# Designing a minibinder against a HIT family protein

The target is a HIT family protein from Candidatus Hepatoplasma crinochetorum.

Target sequence: MEKEIFLKIIEGKTEALKLYEDNLLIVIMDIYPFNPGHILIIPKIWKENIYQEDDKTILALFKTAKKISDLQEKKLKAKGTKILFNNGAFAGQKVFHTHMHIIPFFDGQTSQRLNNLSIEEIYQMLKK

Starting binder: MSEAGLSPEERERREKLIARIEYRLNALGIMLDDMAEGAAAEANGEPPRNPNAAASAEYQRKQFLRLAEKVRADLAEL

The two are predicted to dock like this:
């Protein structure tokens, strides 16, 4: 049975730029980012989207999102973040495995500077 | 190229490379869909909601091109 991309990453069959992992979640760089430093938080146990997640997982997702937003502010000088799920194809969900988007936003000067960096370079800034 | 006679180590390397190509192609497909949706919204006169929308679009275009280049490089390694 072919597994979707997030399960392959969780199982180590596909490489990803991993920032954090515990028994519930994996945190990776989005390789099709909205802005520099766009990050995904992904539960390890497959559910289609947030409608199927239990309260423990939802709490863990938001606790981690706060830490990631703080990291984006500290390391990338983000001025704010969007934290969202796309639940269902009509809402733009393309991978049917729950994942939370943490999208940083910047002033123009910071955007100009960061837009010249690769995803790998941003990853290294976040890891420092 | 033939996979006959590959060592276990070379087979694993090729499997991981193929998995990475699939990941990157899936992301490229999603990026194209998002770009088309953005173009349709702009054509309908919708104002941008992101104060740095032009910068975001430029970054997305750069990452699209970088991702496409990485796929081409991965294919050359098969």
């Amino acid at each position: 049975m072919e597994k979707e991309i997030f399960l392959k990453i969780i199982e180590g069959k596909t490489e990803a730029l991993k920032l954090y992992e515990d028994n519930l979640l994996i945190v990776i760089m989005d390789i099709y980012p909205f802005n520099p430093g766009h990050i995904l938080i992904i539960p390890k146990i497959w559910k289609e989207n947030i409608y199927q997640e239990d309260d423990k997982t939802i709490l863990a997702l938001f606790k981690t999102a706060k830490k990631i937003s703080d990291l984006q502010e500290k390391k990338l000088k983000a001025k704010g973040t969007k934290i969202l799920f796309n639940n269902g194809a009509f809402a733009g969900q393309k991978v049917f495995h729950t994942h939370m988007h943490i999208i940083p936003f910047f002033d123009g000067q910071t955007s100009q500077r960061l837009n010249n960096l690769s995803i790998e370079e941003i990853y290294q800034m976040l890891k420092k | 190229m033939s996979e006959a006679g590959l060592s276990p180590e070379e087979r694993e390397r090729r499997e991981k490379l193929i998995a990475r190509i699939e990941y990157r192609l899936n992301a490229l497909g999603i990026m194209l869909d998002d770009m088309a949706e953005g173009a349709a919204a702009e054509a309908n006169g919708e104002p941008p909601r992101n104060p740095n929308a032009a910068a975001s679009a430029e970054y997305q275009r750069k990452q699209f091109l970088r991702l496409a280049e990485k796929v081409r490089a991965d294919l050359a390694e098969l």

All structures and binding outcomes here are computed predictions, not measurements.

## Trial 1

Q: The binder's Tyr59 lies against target Pro33, Asn35, Pro36 and Asn115. Its Arg66 hydrogen-bonds to the backbone of target Asn116 and Leu117, and its Lys70 pairs with target Glu120. Which way does predicted affinity move with Y59L, R66E and K70L?

A: Downward, so the starting binder remains the current lead. No reliable pose emerges, and the three edits cannot be judged separately.

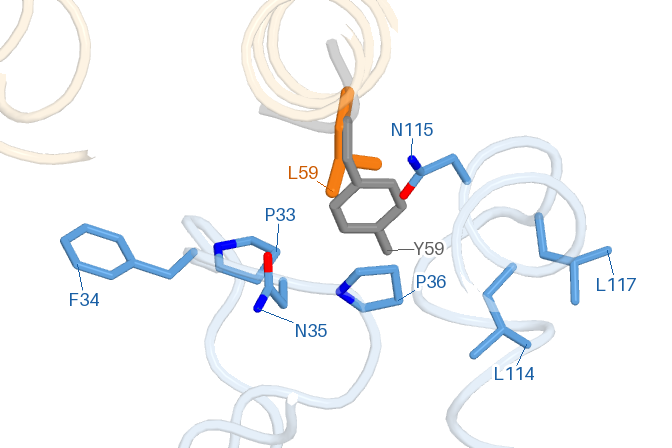
Y59L near target Pro33, Asn35, Pro36 and Asn115, with the old side chain gray, the new one orange and target residues blue. Throughout, dashed lines are the polar contacts of just the one model drawn; a bond that most other predictions lack is treated as absent in the text.

## Trial 2

Q: In the binder's first helix, Arg20 forms a salt bridge with target Glu15. Is R20Q tolerated without loss of predicted affinity?

A: Yes, and it even improves, so R20Q is kept. Gln20 rests against Glu15 and hydrogen-bonds to its backbone, which may suit this spot better than an exposed charge pair. Some binder loop contacts disappear.

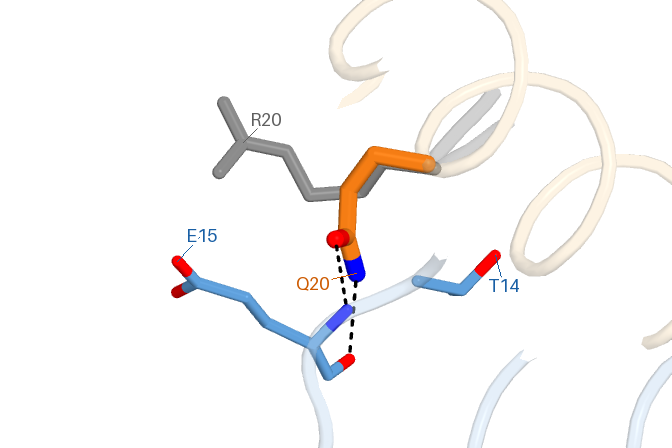
R20Q beside target Thr14 and Glu15.

## Trial 3

Q: Binder loop residue Asn52 touches target Phe105. Is the N52L variant predicted to be better, worse or tied?

A: Better, and N52L joins the current lead. Leu52 settles among target Phe34, Leu84, His101 and Ile103, a largely nonpolar patch that probably favors leucine over a polar amide.

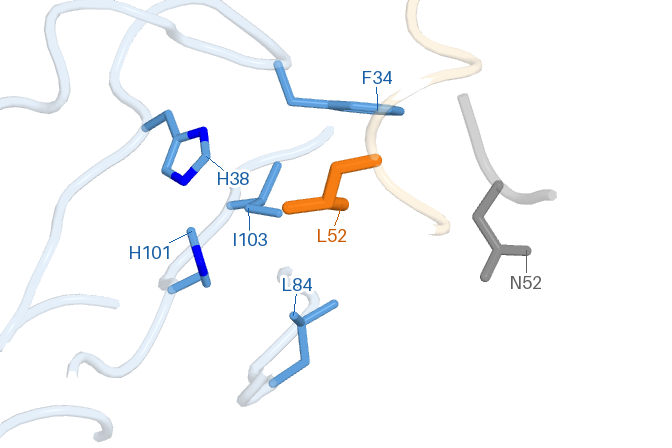
N52L among target Phe34, Leu84, His101 and Ile103, with the old binder overlaid on the new pose.

## Trial 4

Q: Binder loop residue Pro51 grazes target Phe34, Asn86 and Ala91. Suppose P51A were present: would predicted binding be poorer?

A: Yes, poorer. Ala51 makes no lasting contact, and binder Tyr59 loses target Phe34. Proline's rigid ring may help shape the loop.

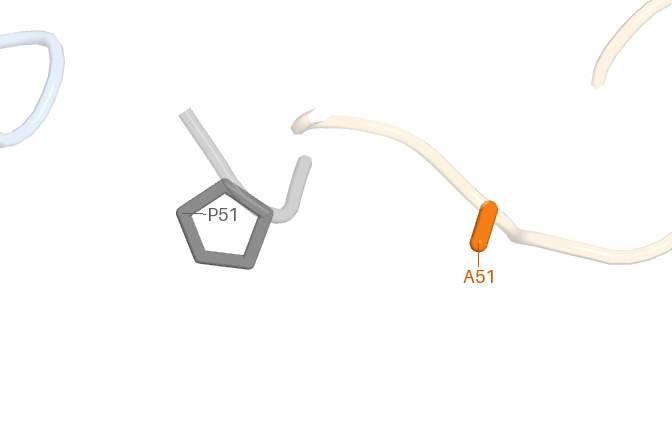
P51A, with the old binder overlaid on the new pose and no target residue close enough to draw.

## Trial 5

Q: Arg24, in the binder's first helix, only brushes target Ile31 and Glu120. How does R24Q compare with the current lead in predicted affinity?

A: It falls short. Gln24 still brushes Ile31, while binder Lys70 loses its salt bridge to target Glu120, so the effect may be indirect.

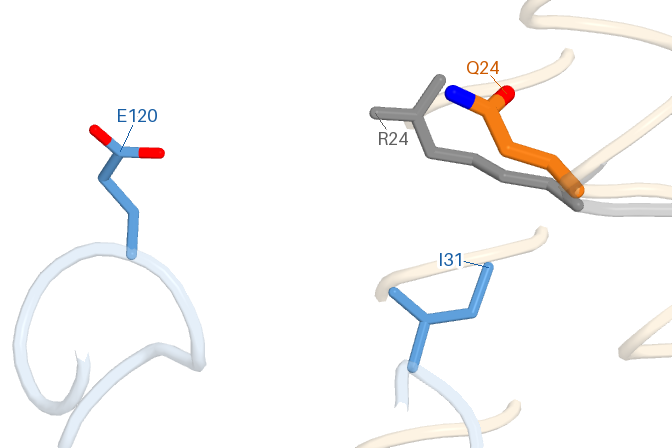
R24Q near target Ile31 and Glu120.

## Trial 6

Q: Binder loop residue Ala54 lightly touches target Phe34. Where does A54I take the modelled affinity?

A: Downward. Ile54 finds no stable partner. Contacts shift elsewhere, with some gained but the salt bridge from binder Glu37 to target Lys94 among those lost. The branched side chain may displace the loop.

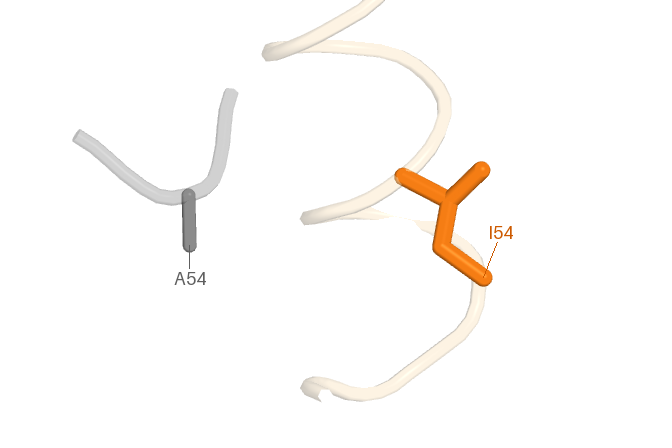
A54I, with the old binder superimposed on the new pose.

## Trial 7

Q: Binder Gln20 hydrogen-bonds to the backbone of target Glu15, binder Glu22 pairs with target Lys8, and binder Ile30 contacts target Tyr32 and Lys94. Are Q20L, E22D and I30R tolerated together?

A: No, predicted affinity drops sharply. The backbone of Leu20 bonds to target Thr14, and Arg30 keeps isoleucine's partners. The shorter Asp22 loses the salt bridge and sits near target Glu2. Lost polar contacts and like-charge repulsion could both contribute, but no edit is isolated.

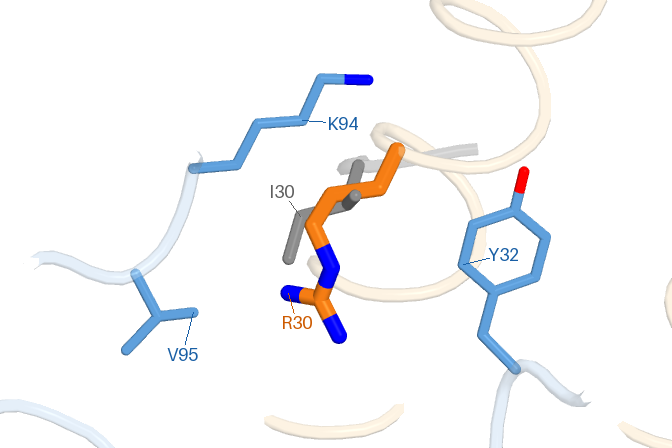
I30R beside target Tyr32, Lys94 and Val95.

## Trial 8

Q: Binder Ile30 lies against target Tyr32 and Lys94, binder Gln60 hydrogen-bonds to the backbone of target Pro33, and binder Lys70 pairs with target Glu120. Is the prediction for I30M, Q60R and K70Q better, worse or a tie?

A: Worse. Met30 keeps the same partners, but Arg60 only grazes target Tyr32, and Gln70 has no lasting contact. Binder Glu37 also loses target Lys94. Together, these polar losses may explain the decline.

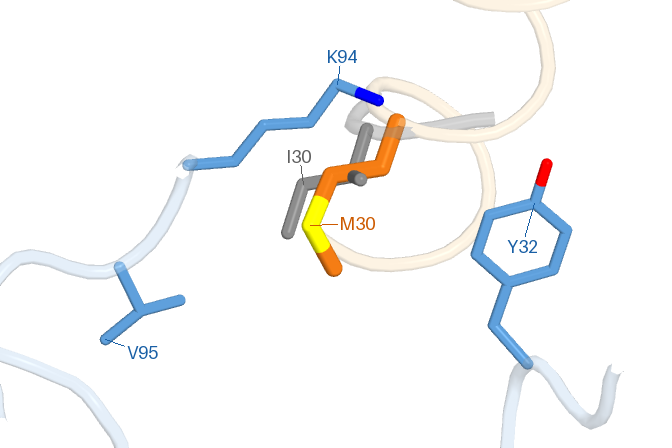
I30M beside target Tyr32, Lys94 and Val95.

## Trial 9

Q: Binder loop residue Arg49 rests on target Phe90. With R49W, would the design be expected to bind more poorly?

A: Yes. Tryptophan makes no steady contact despite its large ring. Binder Tyr59 also loses target Phe34, and binder Arg66 its bond to target Asn116, suggesting a disturbance beyond the loop.

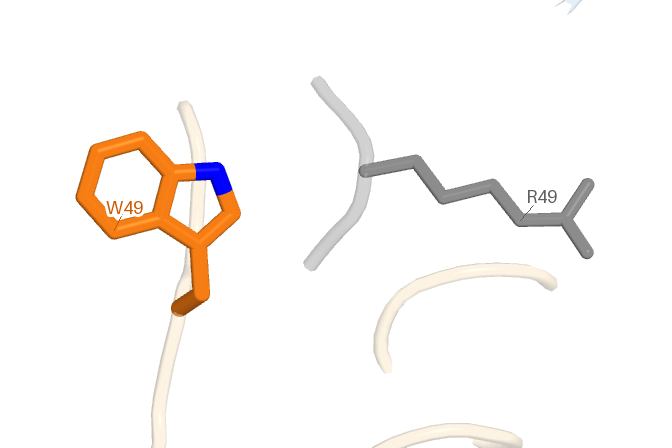
R49W, with the old binder superimposed on the new pose.

## Trial 10

Q: R49K replaces the same binder arginine on target Phe90. How does its predicted affinity compare with that of the current lead?

A: It matches closely, and Arg49 stays. Lys49 also lets go of Phe90, so that contact seems dispensable here. A flexible, positive side chain may simply suit the loop better than tryptophan.

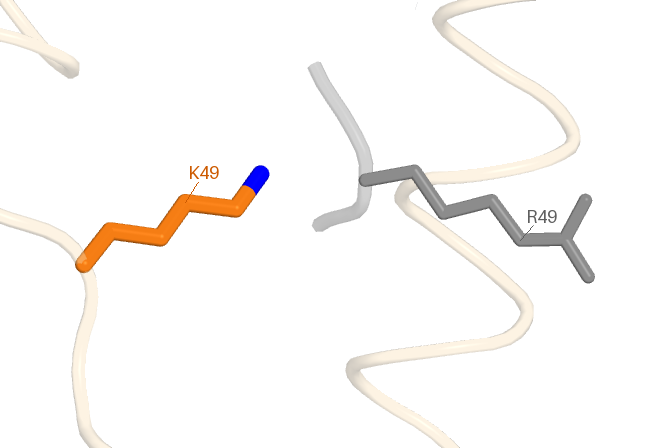
R49K, with the old binder overlaid on the new pose.

## Trial 11

Q: Binder Ala54 just reaches target Phe34. Which direction does computed affinity move with A54E?

A: Downward. Glu54 holds no target contact, although binder Asp33 gains a salt bridge with target Lys94. Since isoleucine also fares worse, small size may be what matters here.

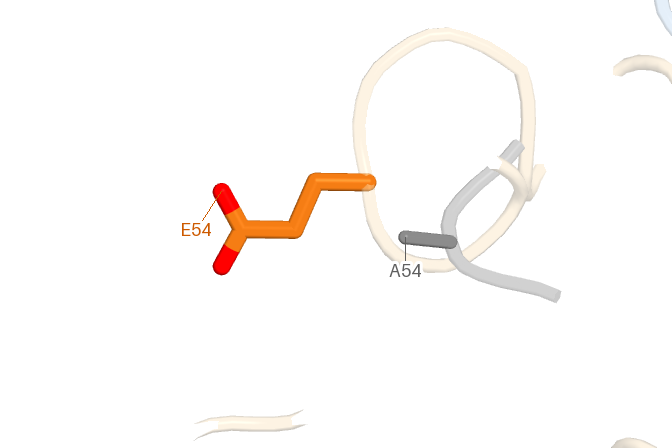
A54E, with the old binder overlaid on the new pose.

## Trial 12

Q: Binder Glu37 pairs with target Lys94, binder Pro51 skims target Phe34, Asn86 and Ala91, and binder Gln60 bonds to the backbone of target Pro33. Does predicted affinity survive E37R, P51V and Q60M?

A: No, the loss is large, and no dependable pose is found. Reversing a charge near Lys94, loosening the loop and removing a hydrogen bond are all plausible causes.

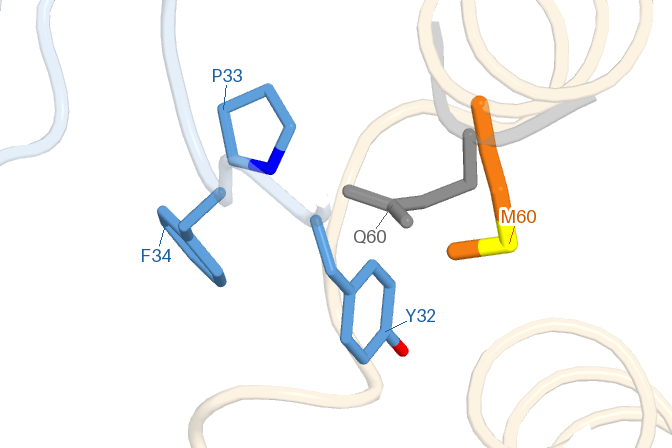
Q60M near target Tyr32, Pro33 and Phe34.

## Trial 13

Q: Binder Asp33 grazes target Lys94. In the binder's second helix, Gln63 touches target Pro33, and Arg66 bonds to the backbone of target Asn116 and Leu117. Do D33E, Q63I and R66Q make predicted binding better, worse or equal?

A: Better, and all three are kept. Glu33 lies against target Lys94, Ile63 against target Pro33 and Ile119, and Gln66 against target Ser118. Improved packing may outweigh losing the arginine's hydrogen bonds and binder Lys70's salt bridge, though no single edit can be credited.

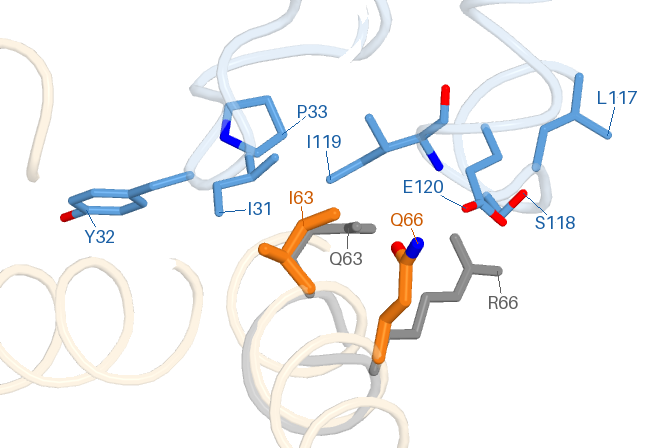
R66Q and Q63I near target Pro33, Ser118 and Ile119.

## Trial 14

Q: Binder Arg24 now brushes only target Ile31. Suppose R24M were present: would modelled binding weaken?

A: Yes, so Arg24 stays. Met24 touches Ile31 just as lightly, which explains little. Farther away, binder Leu52 loses target Leu84 and Ile103, and binder Gln66 loses target Ser118.

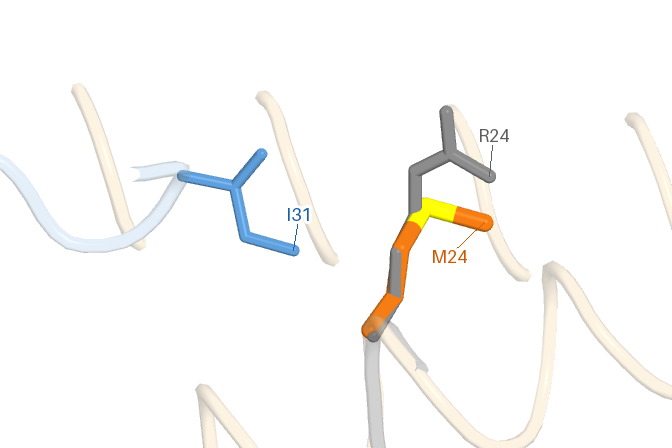
R24M beside target Ile31.

## Trial 15

Q: In the binder's first helix, Lys16 has no steady partner, Arg24 grazes target Ile31, and Ala27 sits against that same residue. How does a variant with K16R, R24M and A27G compare in predicted affinity?

A: It outperforms the current lead and replaces it. Arg16 forms a salt bridge with target Glu15, and the backbone of Met24 hydrogen-bonds to target Tyr32. Gly27 only skims that tyrosine, which loses contact with binder Ile30 and Asp34. Since R24M alone is worse, the gain appears to need one or both companions. Glycine may make room for Tyr32 to approach the helix.

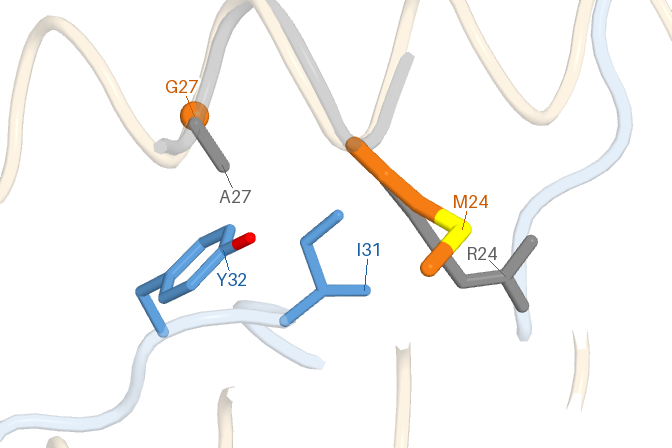
R24M and A27G beside target Ile31 and Tyr32.

## Trial 16

Q: Binder Gln20 and Arg49 bond to the backbones of target Glu15 and Phe90, respectively, and binder Ile63 nestles among target Tyr32, Pro33 and Ile119. Which way does predicted affinity move with Q20E, R49Y and I63W?

A: Steeply downward, with no trustworthy pose to inspect. Glu20 might repel Glu15, and the aromatic rings might unsettle the loop or crowd the interface.

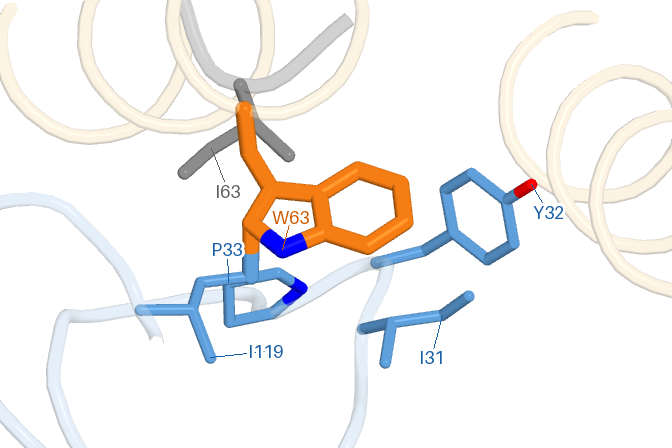
I63W near target Ile31, Tyr32, Pro33 and Ile119.

## The resulting design

The best design comes from trial 15 and is predicted to bind far better than the start. It carries K16R, R20Q, R24M, A27G, D33E, N52L, Q63I and R66Q.

Final sequence: MSEAGLSPEERERRERLIAQIEYMLNGLGIMLEDMAEGAAAEANGEPPRNPLAAASAEYQRKIFLQLAEKVRADLAEL

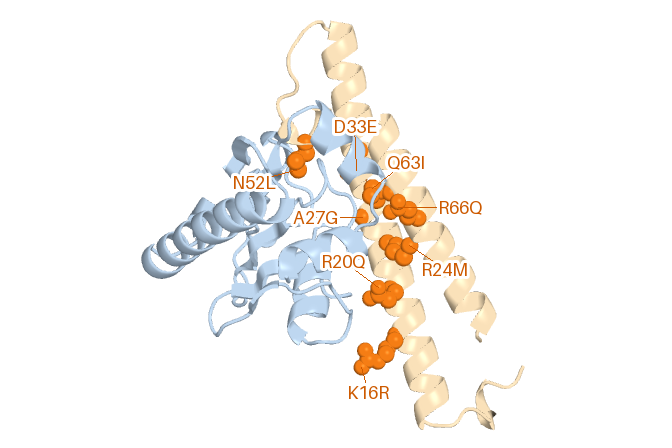
The final complex, with the target pale blue, the binder pale orange and side chains that differ from the start as orange spheres.

## What this target wants from a binder

In the binder's first helix, the predictions favor neutral Gln20 against the backbone of target Glu15. The best design also has complementary charges: binder Arg16 for target Glu15, binder Glu22 for target Lys8, and binder Asp34 and Glu37 for target Lys94. Binder Tyr23, never edited, covers target Ile5, Ile9 and Ile31.

In the binder's loop, they favor nonpolar Leu52 toward target His101, rigid Pro51, small Ala54, and arginine or lysine at position 49.

The binder's second helix meets the surface around target Pro33 with aromatic Tyr59, hydrogen-bonding Gln60 and nonpolar Ile63, although these positions are tested only in combined edits.

The predictions disfavor larger side chains at binder position 54, tryptophan at 49, replacing Pro51, and swapping Arg24 alone for glutamine or methionine. Combinations that put arginine near target Lys94 or remove the Gln20 or Gln60 hydrogen bond also fare poorly.